Researcher: A glutamate on one of the target's helices meets both an arginine and a tyrosine of our nanobody. The target is a HigA family addiction module antidote protein from Syntrophomonas wolfei.

Target sequence: MSRIKNIHPGEVLNEEFLKPLGITPYALAKEIKVDQTRISEIIRGKRRISPDTAIRLGKYFKTSPQLWLGLQNDFDLEEEILKKRKEFMDIKPQRSAQNRAKKYSMH

Starting nanobody: EVQLVESGGGVVQPGGSLRLSCVASRITVSNNNMAWYRQTPGNQRDWLATILKSGSTYYADSVKGRFTVSRDNAKNTVYLQMNSLRPEDTALYYCRDYNRHYWGQGTLVTVSS

Computed backbone of the complex, before any changes:
Amino acid sequence: MSRIKNIHPGEVLNEEFLKPLGITPYALAKEIKVDQTRISEIIRGKRRISPDTAIRLGKYFKTSPQLWLGLQNDFDLEEEILKKRKEFMDIKPQRSAQNRAKKYSMH
Amino acid sequence: EVQLVESGGGVVQPGGSLRLSCVASRITVSNNNMAWYRQTPGNQRDWLATILKSGSTYYADSVKGRFTVSRDNAKNTVYLQMNSLRPEDTALYYCRDYNRHYWGQGTLVTVSS
């Protein structure tokens, strides 16, 4: 049951920023000047945080835009790994890279 | 159940340094997105820094360049190194696990001359 849940950045936005500050999704959309649908879909996990949204959130909450993009990036990577783990494990390192890695580990 | 125990707070003069620790149980800090927040009396919690599962770090503008978040996976601990401390950094500091929405107990930092 309690495998590590892959947390969509919209859940982080809602649970760590909106709810604690008493900000509704409607009010957020107004303040950062985007359609309500964009915010509601992000919070529901239906829409990714784009660079445009990350910049707006960064200004409003005094976070960096990179926080939101990083959360999105980590979510996307984990989703892909969960879907295709076996497929990715079959990819082998390039031979020169393996030889360089072994050479460095000798020291 | 997950527990997060913050420590390392104390009284320090302006310009001083402190390192806060957050020891986690029942989770592995390297498998989770971990964050630091602080709270002053009468105010809501402010986000300060995040270290992602990937190891990438992000900072609020107010602390960028002065604070560094890191982790020691062997000790299952997240750190917040705080340099060039100012009186406005006086607050109760919290560690947080984003993946499971847990709060620690907090550790008090007082910066006073």

What does the interface look like?

Modeller: Every structure and binding outcome here is a prediction, not a measurement. Numbering runs sequentially along each chain, with no antibody scheme. That glutamate is the target's E16, met by binder R96 and Y37. CDR3 also reaches target I4, I7, E11, V12 and E15, while CDR2 lies along the helical stretch from Q66 to D74. Binder framework residue W47 rests on target F17, T63 and L67.

Researcher: What does N99→I do in CDR3?

Modeller: It is expected to help. The asparagine lies against target I4 and I7, while the isoleucine keeps only I7, and binder H101 stops packing against target E11. Contacts alone don't explain the gain, though a nonpolar side chain plausibly suits this greasy loop better. This mutant becomes the running best.

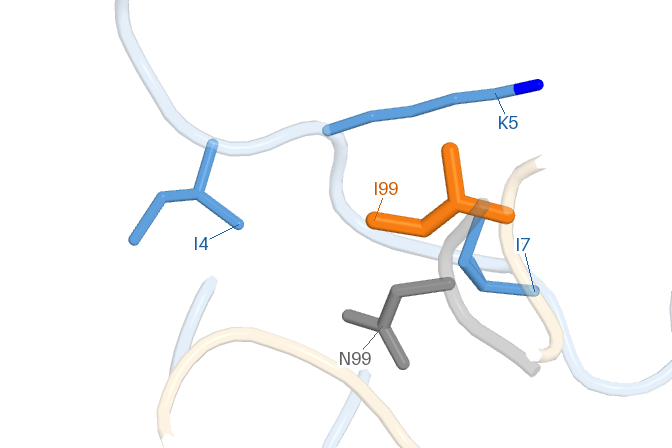
N99→I near target I4, K5 and I7, with the old side chain gray, the new one orange and target residues blue, as in all close-ups. Only one of the repeated predictions is pictured each time, with dashes for its possible hydrogen bonds; the text follows the consensus of the predictions, so the two can differ.

Researcher: And L52→F, in CDR2?

Modeller: Predicted binding is much weaker. The leucine sits against target G70, L71 and D74, but with phenylalanine the complex has no reliable placement. The ring may be hard to accommodate among its present neighbors. Leucine stays.

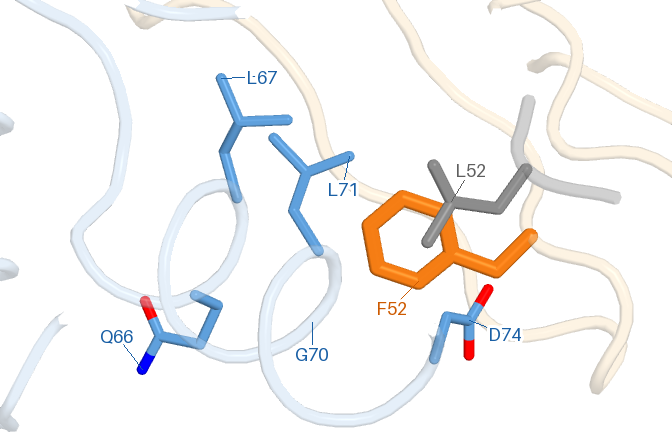
L52→F beside target Q66, L67, G70, L71 and D74.

Researcher: How does Y98→P fare in CDR3?

Modeller: It is disfavored by the calculation. Tyrosine covers target V12 and E16, whereas proline reaches only E16. The short ring probably leaves nonpolar surface uncovered, and may also constrain the loop.

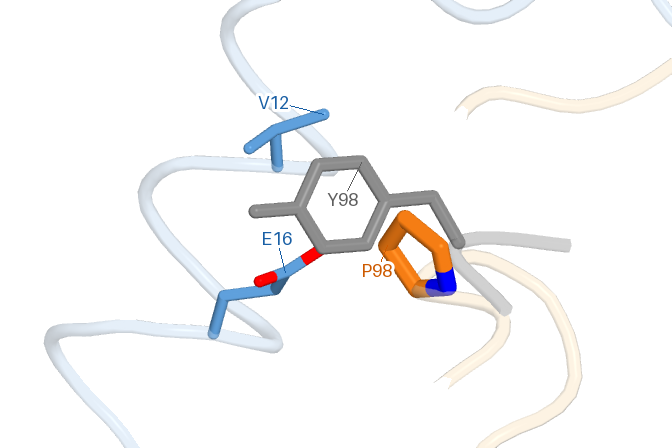
Y98→P with target V12 and E16.

Researcher: What about Y58→W/R96→K/I99→V?

Modeller: That mutant is expected to be a far weaker binder. In the running best, Y58 lies on target Q66, L67 and G70, R96 forms a salt bridge with E16, and I99 touches I7. The mutant has no dependable pose, and this result cannot separate the three substitutions.

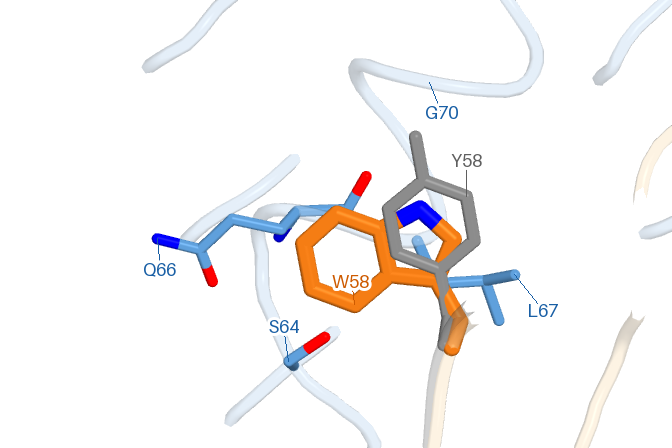
Y58→W near target S64, Q66, L67 and G70, with the mutant laid onto the earlier design's pose.

Researcher: Suppose we make L52→N.

Modeller: It is far inferior by the score. Asparagine hydrogen-bonds to target D74 and stays against it, but gives up the leucine's contacts with G70 and L71. I infer that an extra polar bond does not repay the loss of nonpolar cover on this helix.

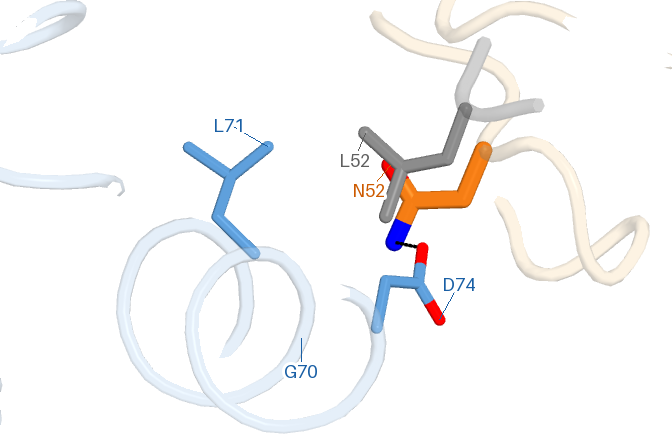
L52→N facing target G70, L71 and D74.

Researcher: Take N31→H/Y58→I/Y98→N.

Modeller: Together they are expected to hurt badly. The original residues touch three patches of the target: N31, in CDR1, meets I4, Y58 meets Q66, L67 and G70, and Y98 meets V12 and E16. The mutant cannot be placed with confidence. Losing two aromatic rings may matter, but no single substitution can be blamed.

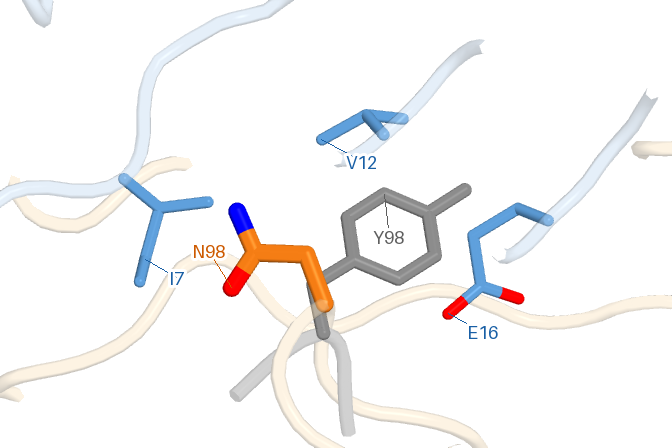
Y98→N among target I7, V12 and E16.

Researcher: What happens with Y98→F?

Modeller: Predicted binding is about the same. Phenylalanine covers target V12 and E16 as tyrosine does, so the hydroxyl seems dispensable. Elsewhere, binder Q44 gains a hydrogen bond to the target's P20 backbone and binder D61 engages target K62, while binder T50 leaves target L67. The running best keeps its tyrosine.

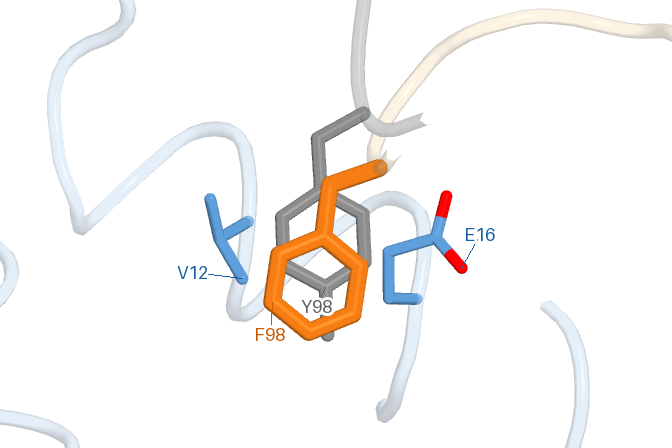
Y98→F against target V12 and E16.

Researcher: And H101→G, further along CDR3?

Modeller: The calculation disfavors it. The histidine hydrogen-bonds to target E11 and E16 and rests against E15 and E16. Glycine makes no lasting contact, and binder Y37 also loses its bond to E16. This acidic cluster appears to reward a side chain that can donate hydrogen bonds.

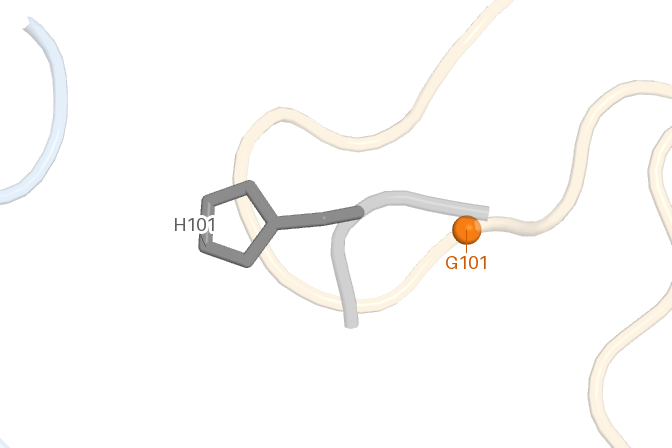
H101→G, with the old binder laid onto the new pose and no target residue close enough to draw.

Researcher: How about N31→R?

Modeller: This one is expected to be a weaker binder. Arginine touches target I4 just as asparagine does, and its charge gains no partner. The contacts don't account for the drop.

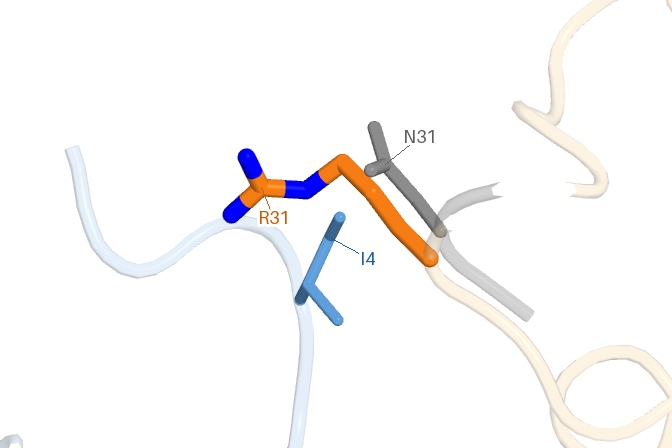
N31→R next to target I4.

Researcher: What comes of N31→M/T50→D/L52→I?

Modeller: Predicted binding is far weaker. Beforehand, binder N31 meets target I4, T50 meets L67, and L52 meets G70, L71 and D74. Afterwards there is no trustworthy pose. A carboxylate beside the target's L67 could be costly, but that is a guess when three residues change at once.

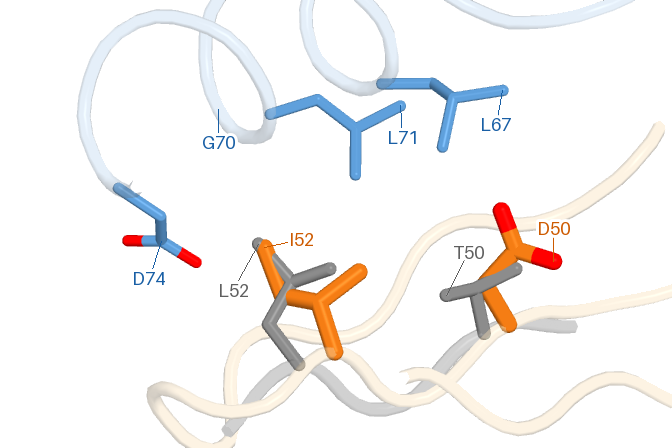
L52→I and T50→D near target L67, G70, L71 and D74.

Researcher: What does R96→Y give?

Modeller: A mutant that is much inferior by the score. Tyrosine touches target E16 and hydrogen-bonds to it, but cannot replace the salt bridge. Binder I99 and H101 regain packing against target I4 and E11, respectively, while binder S54 loses its bond to target D74. The positive charge probably matters among so many glutamates.

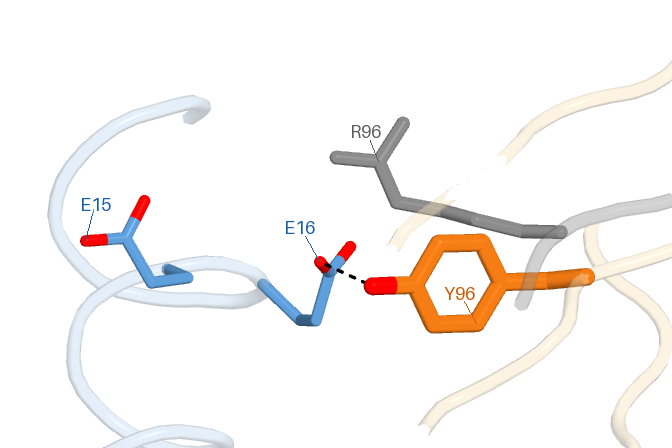
R96→Y by target E15 and E16.

Researcher: And Y58→W by itself?

Modeller: It is strongly disfavored by the calculation. The tyrosine's fit over target Q66, L67 and G70 gives way to a complex with no reliable pose. The bulkier indole may not fit against that helix. This substitution alone could account for the result with Y58→W/R96→K/I99→V, though that does not clear the other two.

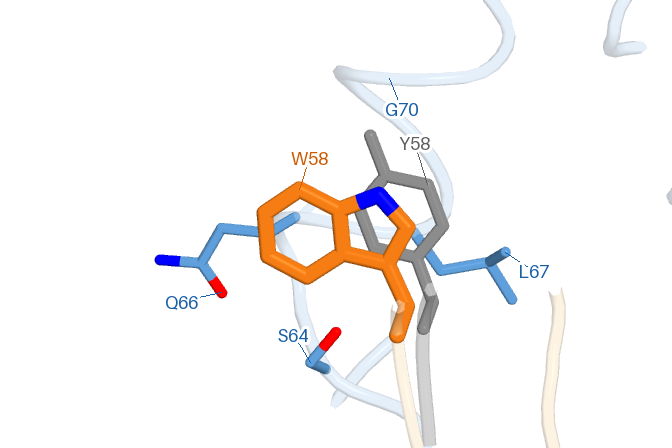
Y58→W alongside target S64, Q66, L67 and G70.

Researcher: How does Y98→W do?

Modeller: It is expected to be a stronger binder. Tryptophan keeps target V12 and E16 and adds F17, L67 and L71, apparently filling a hydrophobic hollow between helices that the smaller rings do not span. Binder D61 engages target K62 and binder H101 packs against target E11, while binder T50 and L52 lose target L67 and G70, respectively. The running best now carries I99 and W98.

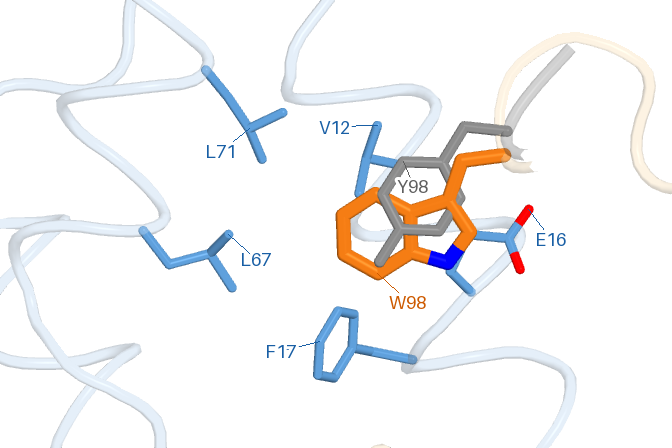
Y98→W with target V12, E16, F17, L67 and L71.

Researcher: From there, what about Y58→E/R96→K/W98→L?

Modeller: The combination is expected to hurt severely. It replaces the ring on target Q66 and L67, the arginine paired with E16, and the tryptophan in the hollow. No convincing pose remains, so the loss cannot be divided among them.

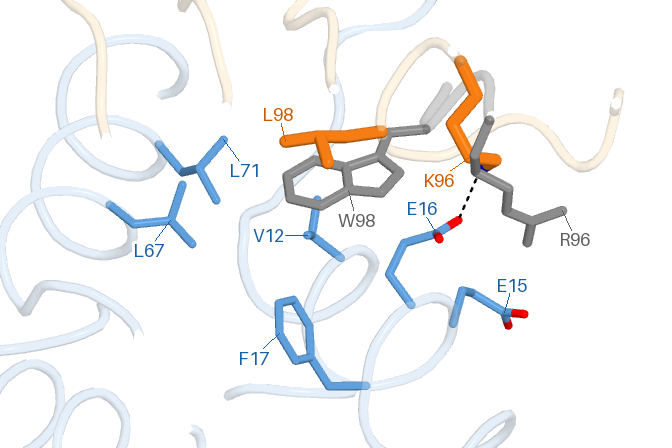
W98→L and R96→K near target V12, E15, E16, F17, L67 and L71.

Researcher: And N33→Y/T50→V/L52→F?

Modeller: That mutant is superior by the score and becomes the running best. In CDR1, N33 only grazes target I7 and L71, whereas Y33 settles against both and against D74, to which it also hydrogen-bonds. T50 has no steady contact by now, and V50 just brushes target L67. F52 spreads over target L67, G70 and L71, where the leucine holds only L71.

Elsewhere, binder R96 gains a bond to the target's E15 backbone, and binder I99 shifts from target I7 to K5. Binder Q44 and S54 lose their bonds to the target's L21 backbone and D74, respectively. No one substitution can take the credit. Since L52→F alone is strongly disfavored in the earlier design, its fit presumably depends on Y33, V50, W98 or some combination.

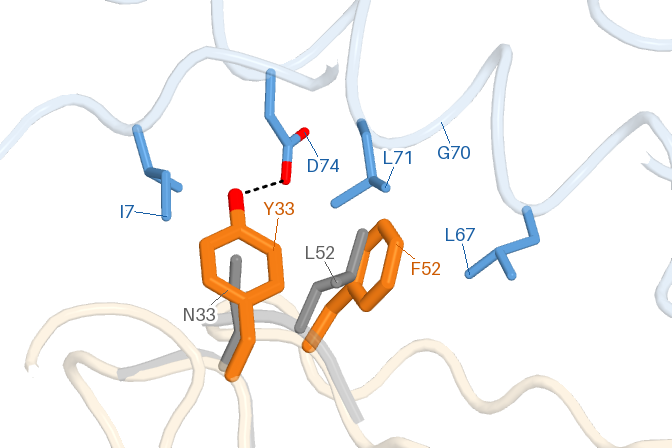
L52→F and N33→Y with target I7, L67, G70, L71 and D74.

Researcher: What does R96→K do on that background?

Modeller: Predicted binding is weaker. Lysine keeps the salt bridge and packing with target E16 but loses the hydrogen bond to the E15 backbone, and binder H101 no longer packs against target E11. Charge alone seems insufficient, perhaps because arginine's broad guanidinium can serve two partners at once. Arginine stays.

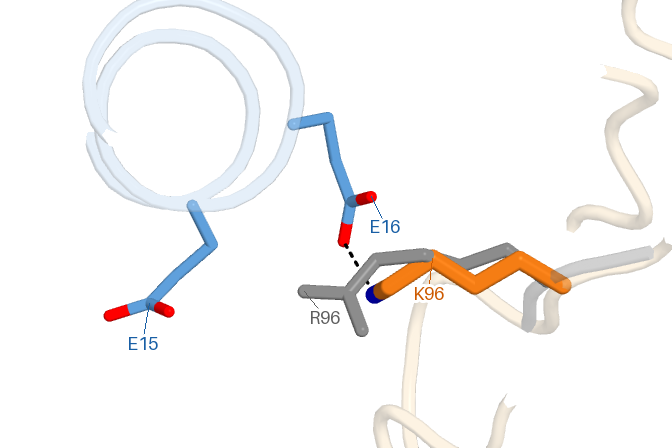
R96→K beside target E15 and E16.

Researcher: Which design is best overall?

Modeller: The one carrying N33→Y/T50→V/L52→F/Y98→W/N99→I. Its modelled interface is confident, and predicted binding is far stronger than at the start.

Final nanobody: EVQLVESGGGVVQPGGSLRLSCVASRITVSNNYMAWYRQTPGNQRDWLAVIFKSGSTYYADSVKGRFTVSRDNAKNTVYLQMNSLRPEDTALYYCRDWIRHYWGQGTLVTVSS

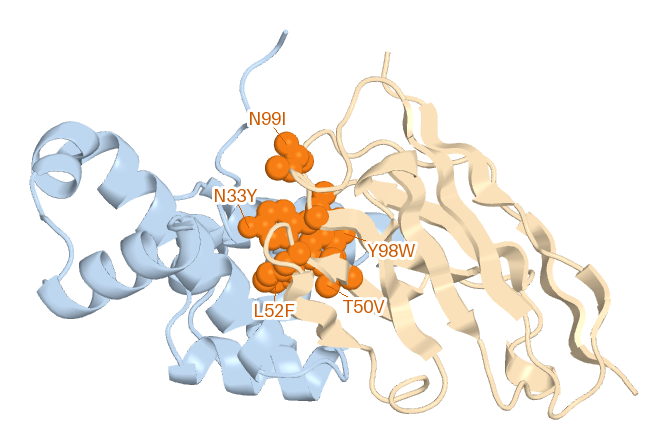
The whole final complex, with the target pale blue, the binder pale orange and side chains that differ from the start as orange spheres.

Researcher: So what does this target want from a binder?

Modeller: The predictions favor aromatic cover for its hydrophobic surface and hydrogen-bond donors for its acidic residues. Tryptophan at binder position 98 spans target V12, F17, L67 and L71, and isoleucine at 99 suits the loop around target I4. Binder Y33, V50 and F52 are favored as a set, covering target I7, L67, G70 and L71 and bonding to D74. Tyrosine is preferred at 58, and the unchanged framework W47 lies on target F17, T63 and L67. For target E11, E15 and E16, the predictions favor arginine at 96 and histidine at 101, supported by binder Y37.

They disfavor tyrosine or even lysine at 96, glycine at 101, proline at 98, tryptophan at 58 and arginine at 31. At 52, they argue against asparagine, and against phenylalanine introduced without the accompanying changes.